The target is a DUF2508 domain-containing protein from Sporosarcina, and the sequence shown may be just one domain of it. The binder, a nanobody, meets it at a largely helical site where aromatic side chains lie among charged ones.

Target sequence: MIKEAVSRKSKLKRIFDDRLRSLMTATRDEWEQAKVIENHLDDYDQEVFIRRKITESKHFYLYKEAKARNLGRD

Starting nanobody: QVQLVETGGGLVQPGGSLRLSCAASGFTFFLRPLGWARQVPGKGLEWVSYIDIVGDTYYQDSVKGRFTISRDNAKSTVYLQMNSLKPEDTAVYYCATDDGFGRPDFENASWGQGTQVTVSS

Folding the sequences together gives this model.
């Protein structure tokens, strides 16, 4: 019981941290792509600007969460 | 291709100040943390400072309160303001970055050529 509960908790933490790393990489890629598209435009495009702001906010949110969990500092 | 060019080194007396600059190109600057490391004569490479993408700064204990890291995303440049310099700060200073989210992993990081800082009477 106690050994199984500790093993299950350890597995859940690893799965969560791996998921967070994947989301961090994915949101960074999305933000970069959105910025590249925005930079290629001559004129303001509201949809492109909003997409870049959304991807930026998603990545910043996850980045702050990763720092709070000390992800990548173990 | 990642390129990092350090400038601003020189000879100063103890207690003096220098400001190092690192111009970056070949990658999306605002997406990455950037840091400084130094090669002290007779010792290995050691980290000095880094700044992350949200602007939080981190320092080795021996330089805390004396050195200040900052970044200018519009110029793709990171700076190291070094005050109250001591002879033990004498080193080649390198700018570094990698694909990670925290302190650059110096074994896998991209480096500049370095800039010599010499603190001597």

Every structure and outcome here is computed, so statements about binding express the predicted quality of an interface and have not been checked by experiment. Numbering runs sequentially along each chain and follows no antibody scheme. All changes are in the binder, and each mutant is built from, and compared with, the best design so far.

What happens when Thr28Pro, Asp56Asn and Pro104Leu are made together? Thr28 in CDR1 hydrogen-bonds to target Glu32, Asp56 in CDR2 forms a salt bridge with target Lys67, and Pro104 in CDR3 has no steady partner.

Result: The calculation disfavors this mutant and finds no reliable binding pose. Two polar links are at stake, but the effects of the changes cannot be separated here.

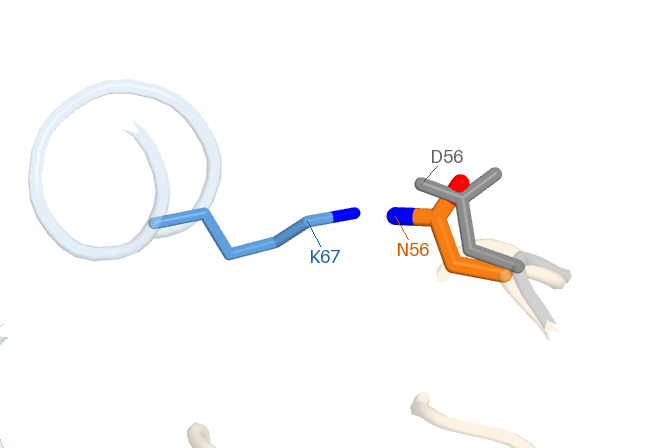
Asp56Asn overlaid on the earlier design's pose near target Lys67, with the old side chain gray, the new one orange and the target blue. Here and below, any dashes link polar atoms that lie close in one sampled model; the text follows the consensus of the predictions, so the two can differ.

How does Phe101His fare? This CDR3 phenylalanine rests against target Met24, Arg28 and Tyr63, and its backbone hydrogen-bonds to that tyrosine.

Result: Predicted binding is weaker, and the complex cannot be modelled with confidence. Histidine is smaller and more polar, which probably suits this greasy patch less well.

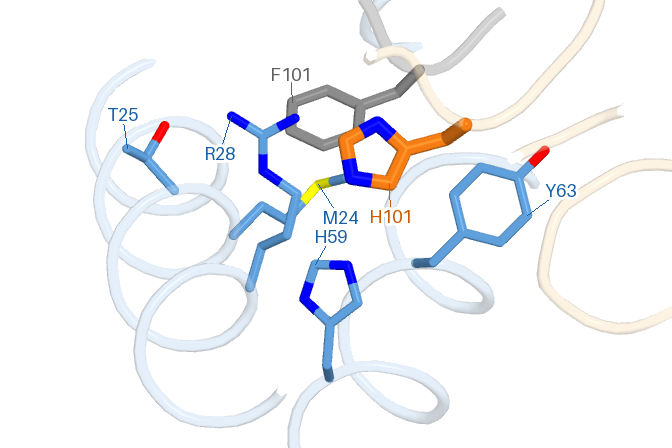
Phe101His with target Met24, Thr25, Arg28, His59 and Tyr63.

What does Asp56Asn do alone? It keeps the size of the side chain paired with target Lys67 but removes its charge.

Result: The mutant is strongly disfavored by the calculation, with no trustworthy pose. Since the shape hardly changes, the negative charge is probably what matters.

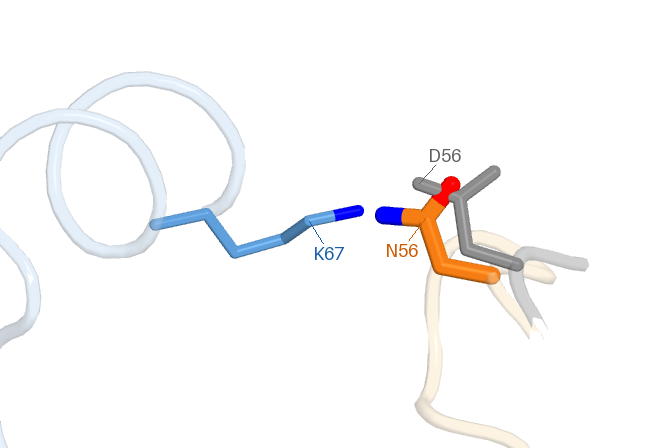
Asp56Asn near target Lys67, overlaid on the earlier design's pose.

What about Leu31Arg? This CDR1 leucine lies against target Arg28, Trp31 and Glu32.

Result: Predicted binding is about the same, so the starting design stays. The arginine forms salt bridges with target Asp29 and Glu32, but it leaves target Trp31 and brings a positive charge close to target Arg28. Gains and losses may simply cancel.

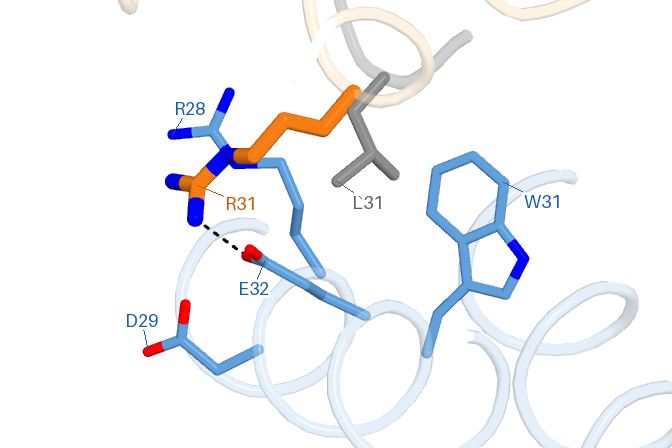
Leu31Arg with target Arg28, Asp29, Trp31 and Glu32.

How does Leu31Ala compare? It trims the same leucine, next to target Arg28, Trp31 and Glu32, to a methyl group.

Result: This mutant is predicted to bind more tightly and becomes the best design so far. Alanine still touches those same residues, while binder Phe30 gains contact with target Glu32, and binder Arg32 with target Arg28. The smaller side chain may let the loop settle closer.

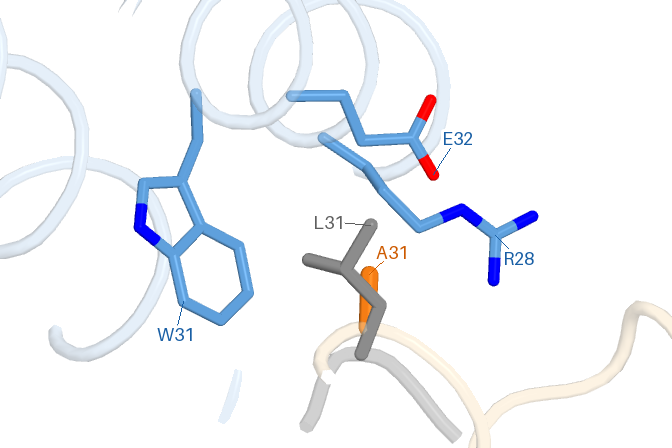
Leu31Ala with target Arg28, Trp31 and Glu32.

What follows from combining Thr28Tyr, Ala31Asp and Asp56Tyr? Thr28 hydrogen-bonds to target Glu32, Ala31 nestles against target Arg28, Trp31 and Glu32, and Asp56 pairs with target Lys67.

Result: Predicted binding is much weaker, and no dependable pose emerges. Losing the charge at binder position 56 was already costly by itself, and a new acid beside target Glu32 could add repulsion, though neither can be singled out.

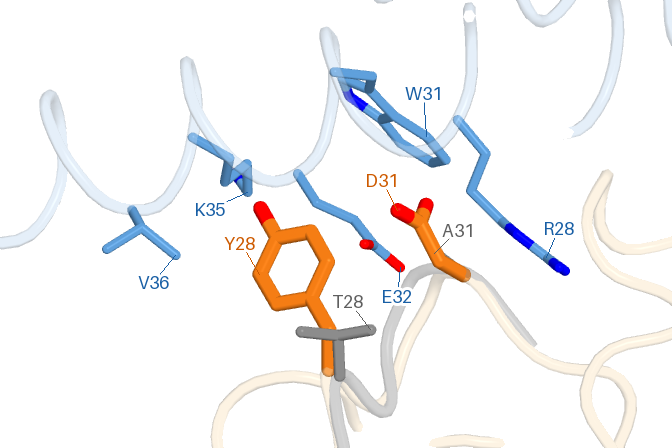
Ala31Asp and Thr28Tyr overlaid on the earlier design's pose, with target Arg28, Trp31, Glu32, Lys35 and Val36.

And if Thr28Tyr comes with Arg32Leu and Tyr58Asn? Thr28 hydrogen-bonds to target Glu32. Arg32 in CDR1 forms a salt bridge with that glutamate and lies against target Arg28, while Tyr58 in CDR2 hydrogen-bonds to target Lys67.

Result: The combination is disfavored by the calculation. Tyr28 touches target Glu32 without a hydrogen bond, Leu32 only grazes target Arg28, and Asn58 has no lasting contact. The lost polar links probably share the blame.

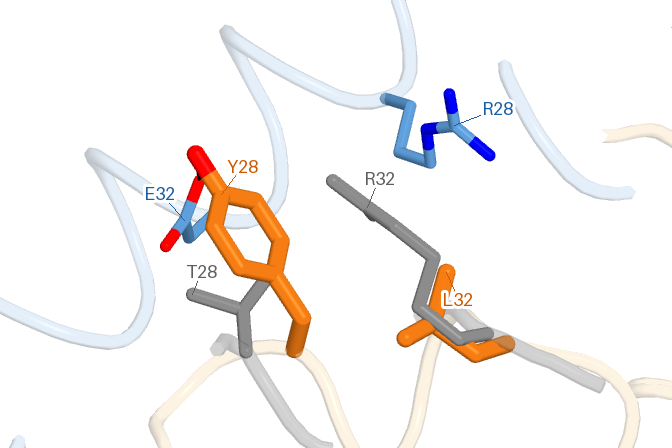
Arg32Leu and Thr28Tyr with target Arg28 and Glu32.

What is the effect of Pro33His? This CDR1 proline makes no steady contact with the target.

Result: The calculation favors the change, and it is carried forward with Ala31. The histidine packs against target Tyr63, while binder Phe101 leaves that tyrosine and gains contact with target Arg21. Binder Asp98 and Asp99 also form salt bridges with target Arg73. The benefit may come from both the new ring contact and the rearranged CDR3 contacts.

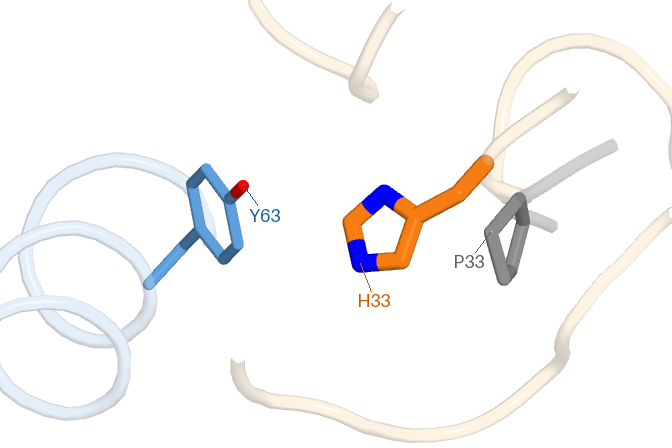
Pro33His with target Tyr63.

How does Arg32Phe turn out? The binder's arginine pairs with target Glu32, but also sits against the like-charged target Arg28.

Result: Much weaker binding is predicted, with no credible pose. The salt bridge seems to be worth more than relief from the nearby positive charge.

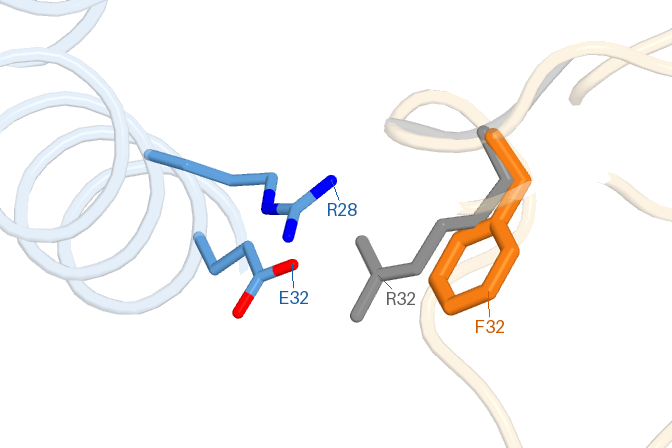
Arg32Phe overlaid on the earlier design's pose, with target Arg28 and Glu32.

What does Phe101Val do? The ring now spans target Arg21, Met24, Thr25, Arg28 and His59.

Result: This change is heavily disfavored by the calculation. Valine keeps target Arg21, Met24 and Arg28 but misses Thr25 and His59, and binder Ala31 and Arg32 lose their packing on target Arg28. A short, branched side chain apparently cannot fill the space, even though it is hydrophobic.

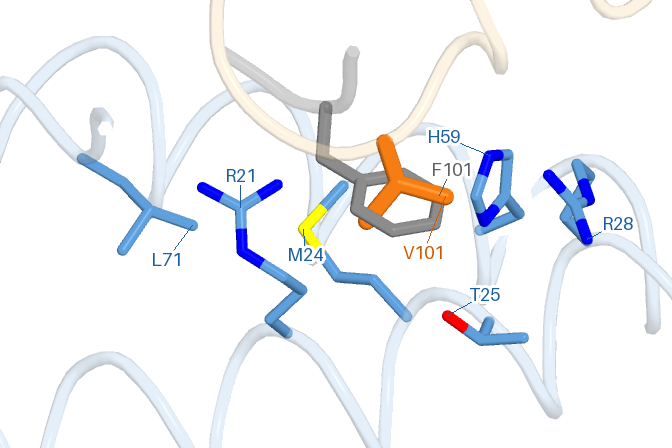
Phe101Val with target Arg21, Met24, Thr25, Arg28, His59 and Leu71.

What comes of Phe30Leu? This CDR1 ring lies across target Trp31, Glu32 and Lys35.

Result: The mutant is predicted to bind far more weakly. Leucine retains only target Trp31, and the salt bridge from binder Arg32 to target Glu32 disappears. The broad, flat ring may help hold the whole loop in place.

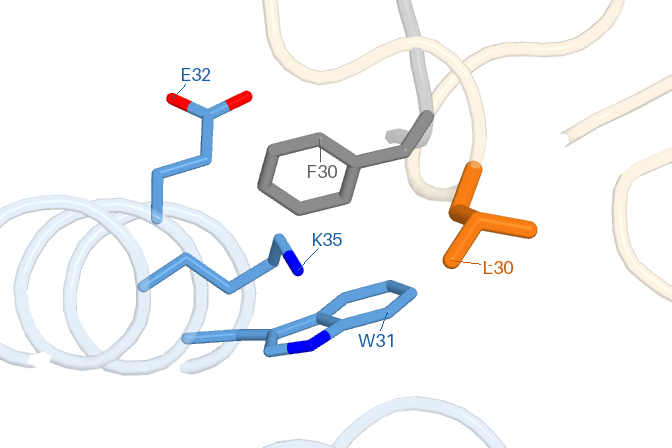
Phe30Leu with target Trp31, Glu32 and Lys35.

How does Arg32Trp perform? It puts a large neutral ring in place of the arginine that pairs with target Glu32 and touches target Arg28.

Result: Predicted binding weakens. Tryptophan merely brushes target Glu32. As with leucine and phenylalanine here, the likely problem is that it cannot replace the salt bridge.

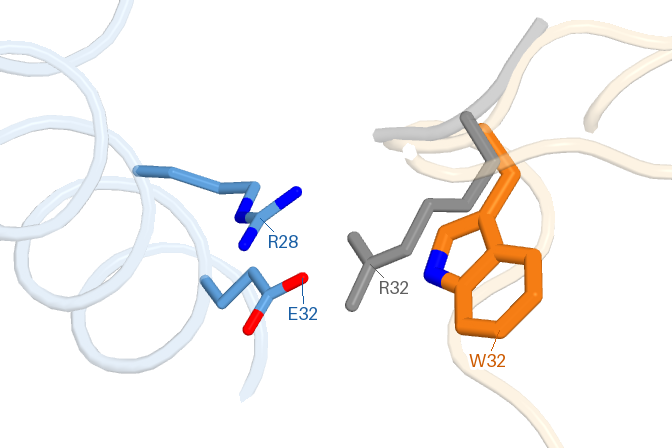
Arg32Trp with target Arg28 and Glu32.

What happens with Gly100Trp, Phe101Met and Asp105Arg, all in CDR3? Gly100 hardly reaches target Arg28 and Arg73, Phe101 covers the patch around target Met24, and Asp105 forms a salt bridge with target Arg73.

Result: Tighter binding is predicted, and this mutant becomes the best design so far. Trp100 packs against target Arg21, Leu71, Gly72 and Arg73 and hydrogen-bonds to the Leu71 backbone. Met101 keeps target Met24, Thr25 and Arg28, whereas Arg105 only skims target Asn70. Binder Arg103 gains a hydrogen bond to the backbone of target Lys67. Filling the space beside the target's loop plausibly helps, but no single change can be credited.

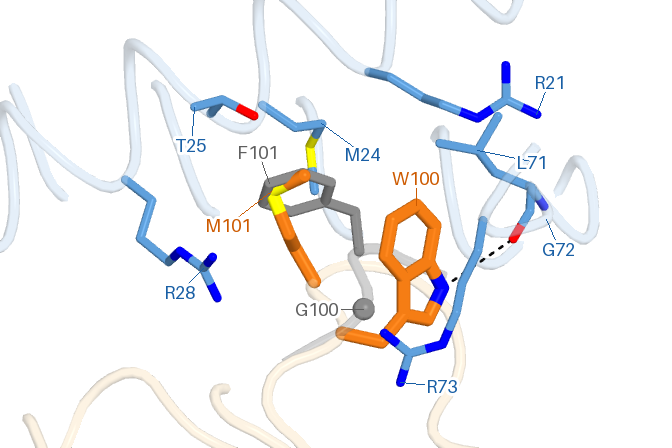
Phe101Met and Gly100Trp with target Arg21, Met24, Thr25, Arg28, Leu71, Gly72 and Arg73.

What if Asp52Phe, Asp98Phe and Asp99Asn are combined? Asp52 in CDR2 hydrogen-bonds to target Tyr63 and pairs with target Lys67. In CDR3, Asp98 pairs with target Arg73, and Asp99 with target Arg28.

Result: The calculation strongly disfavors the mutant and cannot place it reliably. Stripping acids from a binder that faces so many positive charges is the probable cause, though their separate contributions are unknown.

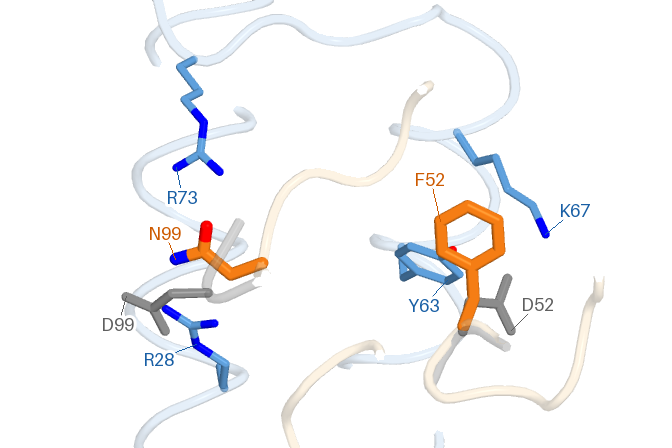
Asp52Phe and Asp99Asn overlaid on the earlier design's pose, with target Arg28, Tyr63, Lys67 and Arg73.

What is the outcome of Phe30Tyr? It adds a hydroxyl to the ring lying on target Trp31, Glu32 and Lys35.

Result: Binding is predicted to be much weaker. Tyrosine keeps target Trp31 and Lys35 but loses Glu32, and binder Arg103 loses its hydrogen bond to target Lys67. These modest shifts do not fully explain so large an effect.

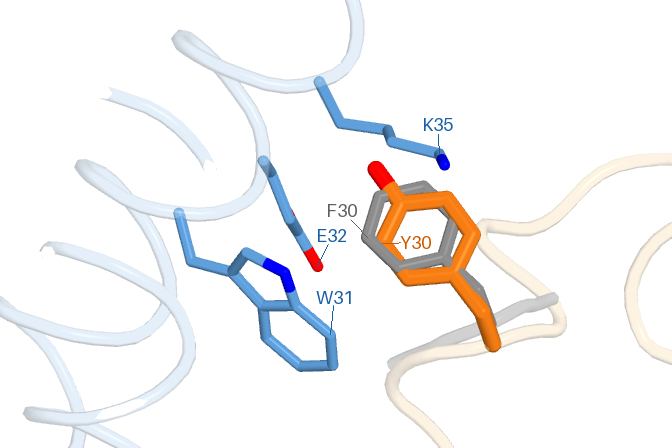
Phe30Tyr with target Trp31, Glu32 and Lys35.

How about Val54Tyr? This CDR2 valine sits against target Phe60 and Tyr63.

Result: The change is sharply disfavored by the calculation. Tyrosine keeps both partners and adds target Lys64, yet binder Trp100 and Arg103 lose their hydrogen bonds to the target's backbone. Extra bulk here may shift the binder enough to disturb CDR3.

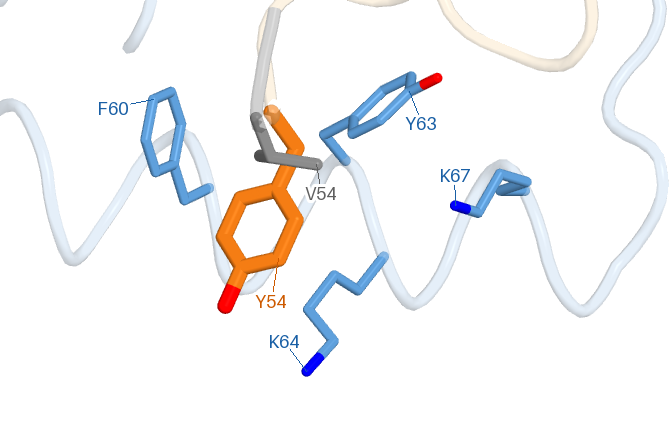
Val54Tyr with target Phe60, Tyr63, Lys64 and Lys67.

What does Asp52Arg bring? It reverses the charge of a residue that packs against and hydrogen-bonds to target Tyr63 and pairs with target Lys67.

Result: Predicted binding falls steeply, and the pose becomes uncertain. A long, positive side chain would be expected to repel the lysine and crowd the tyrosine.

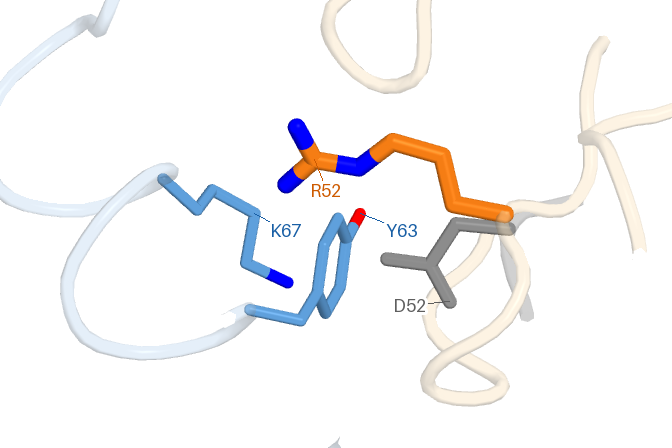
Asp52Arg overlaid on the earlier design's pose, with target Tyr63 and Lys67.

What happens with Gly102Asn? This CDR3 glycine makes only glancing contact with target Tyr63 and Ala66.

Result: The mutant is predicted to bind much more weakly. Asparagine hydrogen-bonds to the backbone of target Ala66 and Leu71 and touches target Lys67. However, binder Met101 loses target Thr25, and binder Arg103 loses its hydrogen bond to target Lys67. The loop may need glycine's small size or flexibility to seat its neighbors.

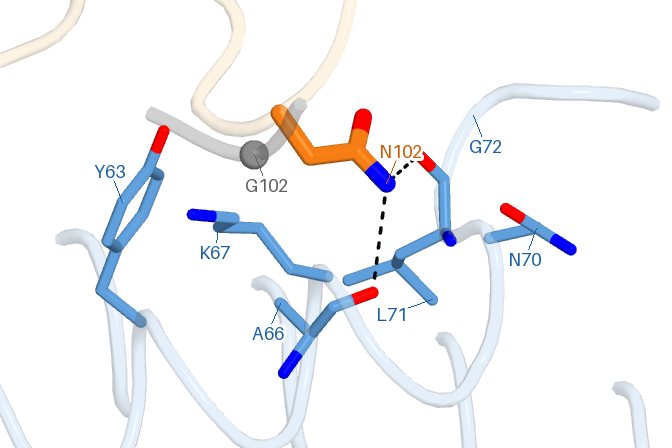
Gly102Asn with target Tyr63, Ala66, Lys67, Asn70, Leu71 and Gly72.

The best design overall carries Leu31Ala, Pro33His, Gly100Trp, Phe101Met and Asp105Arg. Its interface is modelled with confidence, and it is predicted to bind far more tightly than the starting nanobody.

Final nanobody: QVQLVETGGGLVQPGGSLRLSCAASGFTFFARHLGWARQVPGKGLEWVSYIDIVGDTYYQDSVKGRFTISRDNAKSTVYLQMNSLKPEDTAVYYCATDDWMGRPRFENASWGQGTQVTVSS

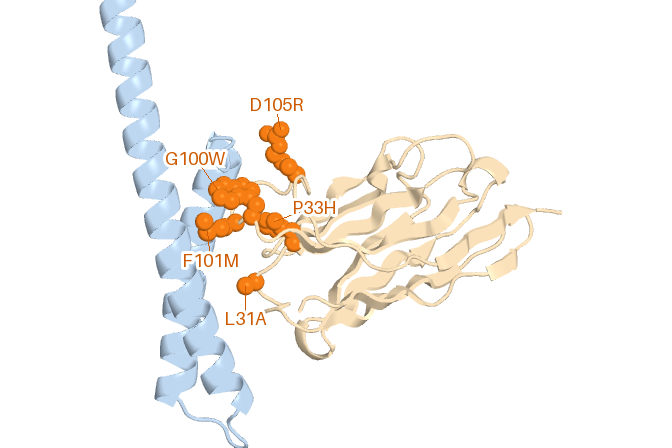
The final complex, with the target pale blue, the binder pale orange and the side chains that differ from the start as orange spheres.

For this target, the predictions favor a binder that matches its charges. Binder Asp52 and Asp56 meet target Lys67, Asp98 and Asp99 meet target Arg73 and Arg28, and Arg32 meets target Glu32. The evidence for Asp98 and Asp99 is less direct, since they were only changed in a group.

Around these pairs, the predictions favor closely fitted packing. In CDR1 that means phenylalanine at position 30 and a small alanine at 31 against target Trp31, with histidine at 33 against target Tyr63. In CDR2, Ile53 and a compact Val54 cover target Phe60 and Tyr63. In CDR3, the favored combination has tryptophan at 100 against the target's Leu71 to Arg73 loop, a sizeable hydrophobic residue such as methionine at 101 over target Met24, and glycine at 102.

The changes to avoid are neutralizing or reversing the charges at binder positions 32, 52 and 56, replacing Phe30 even with a close relative, putting a short or polar residue at 101, and adding bulk at 54 or 102. In these models, a new contact is a poor trade when it costs established ones elsewhere.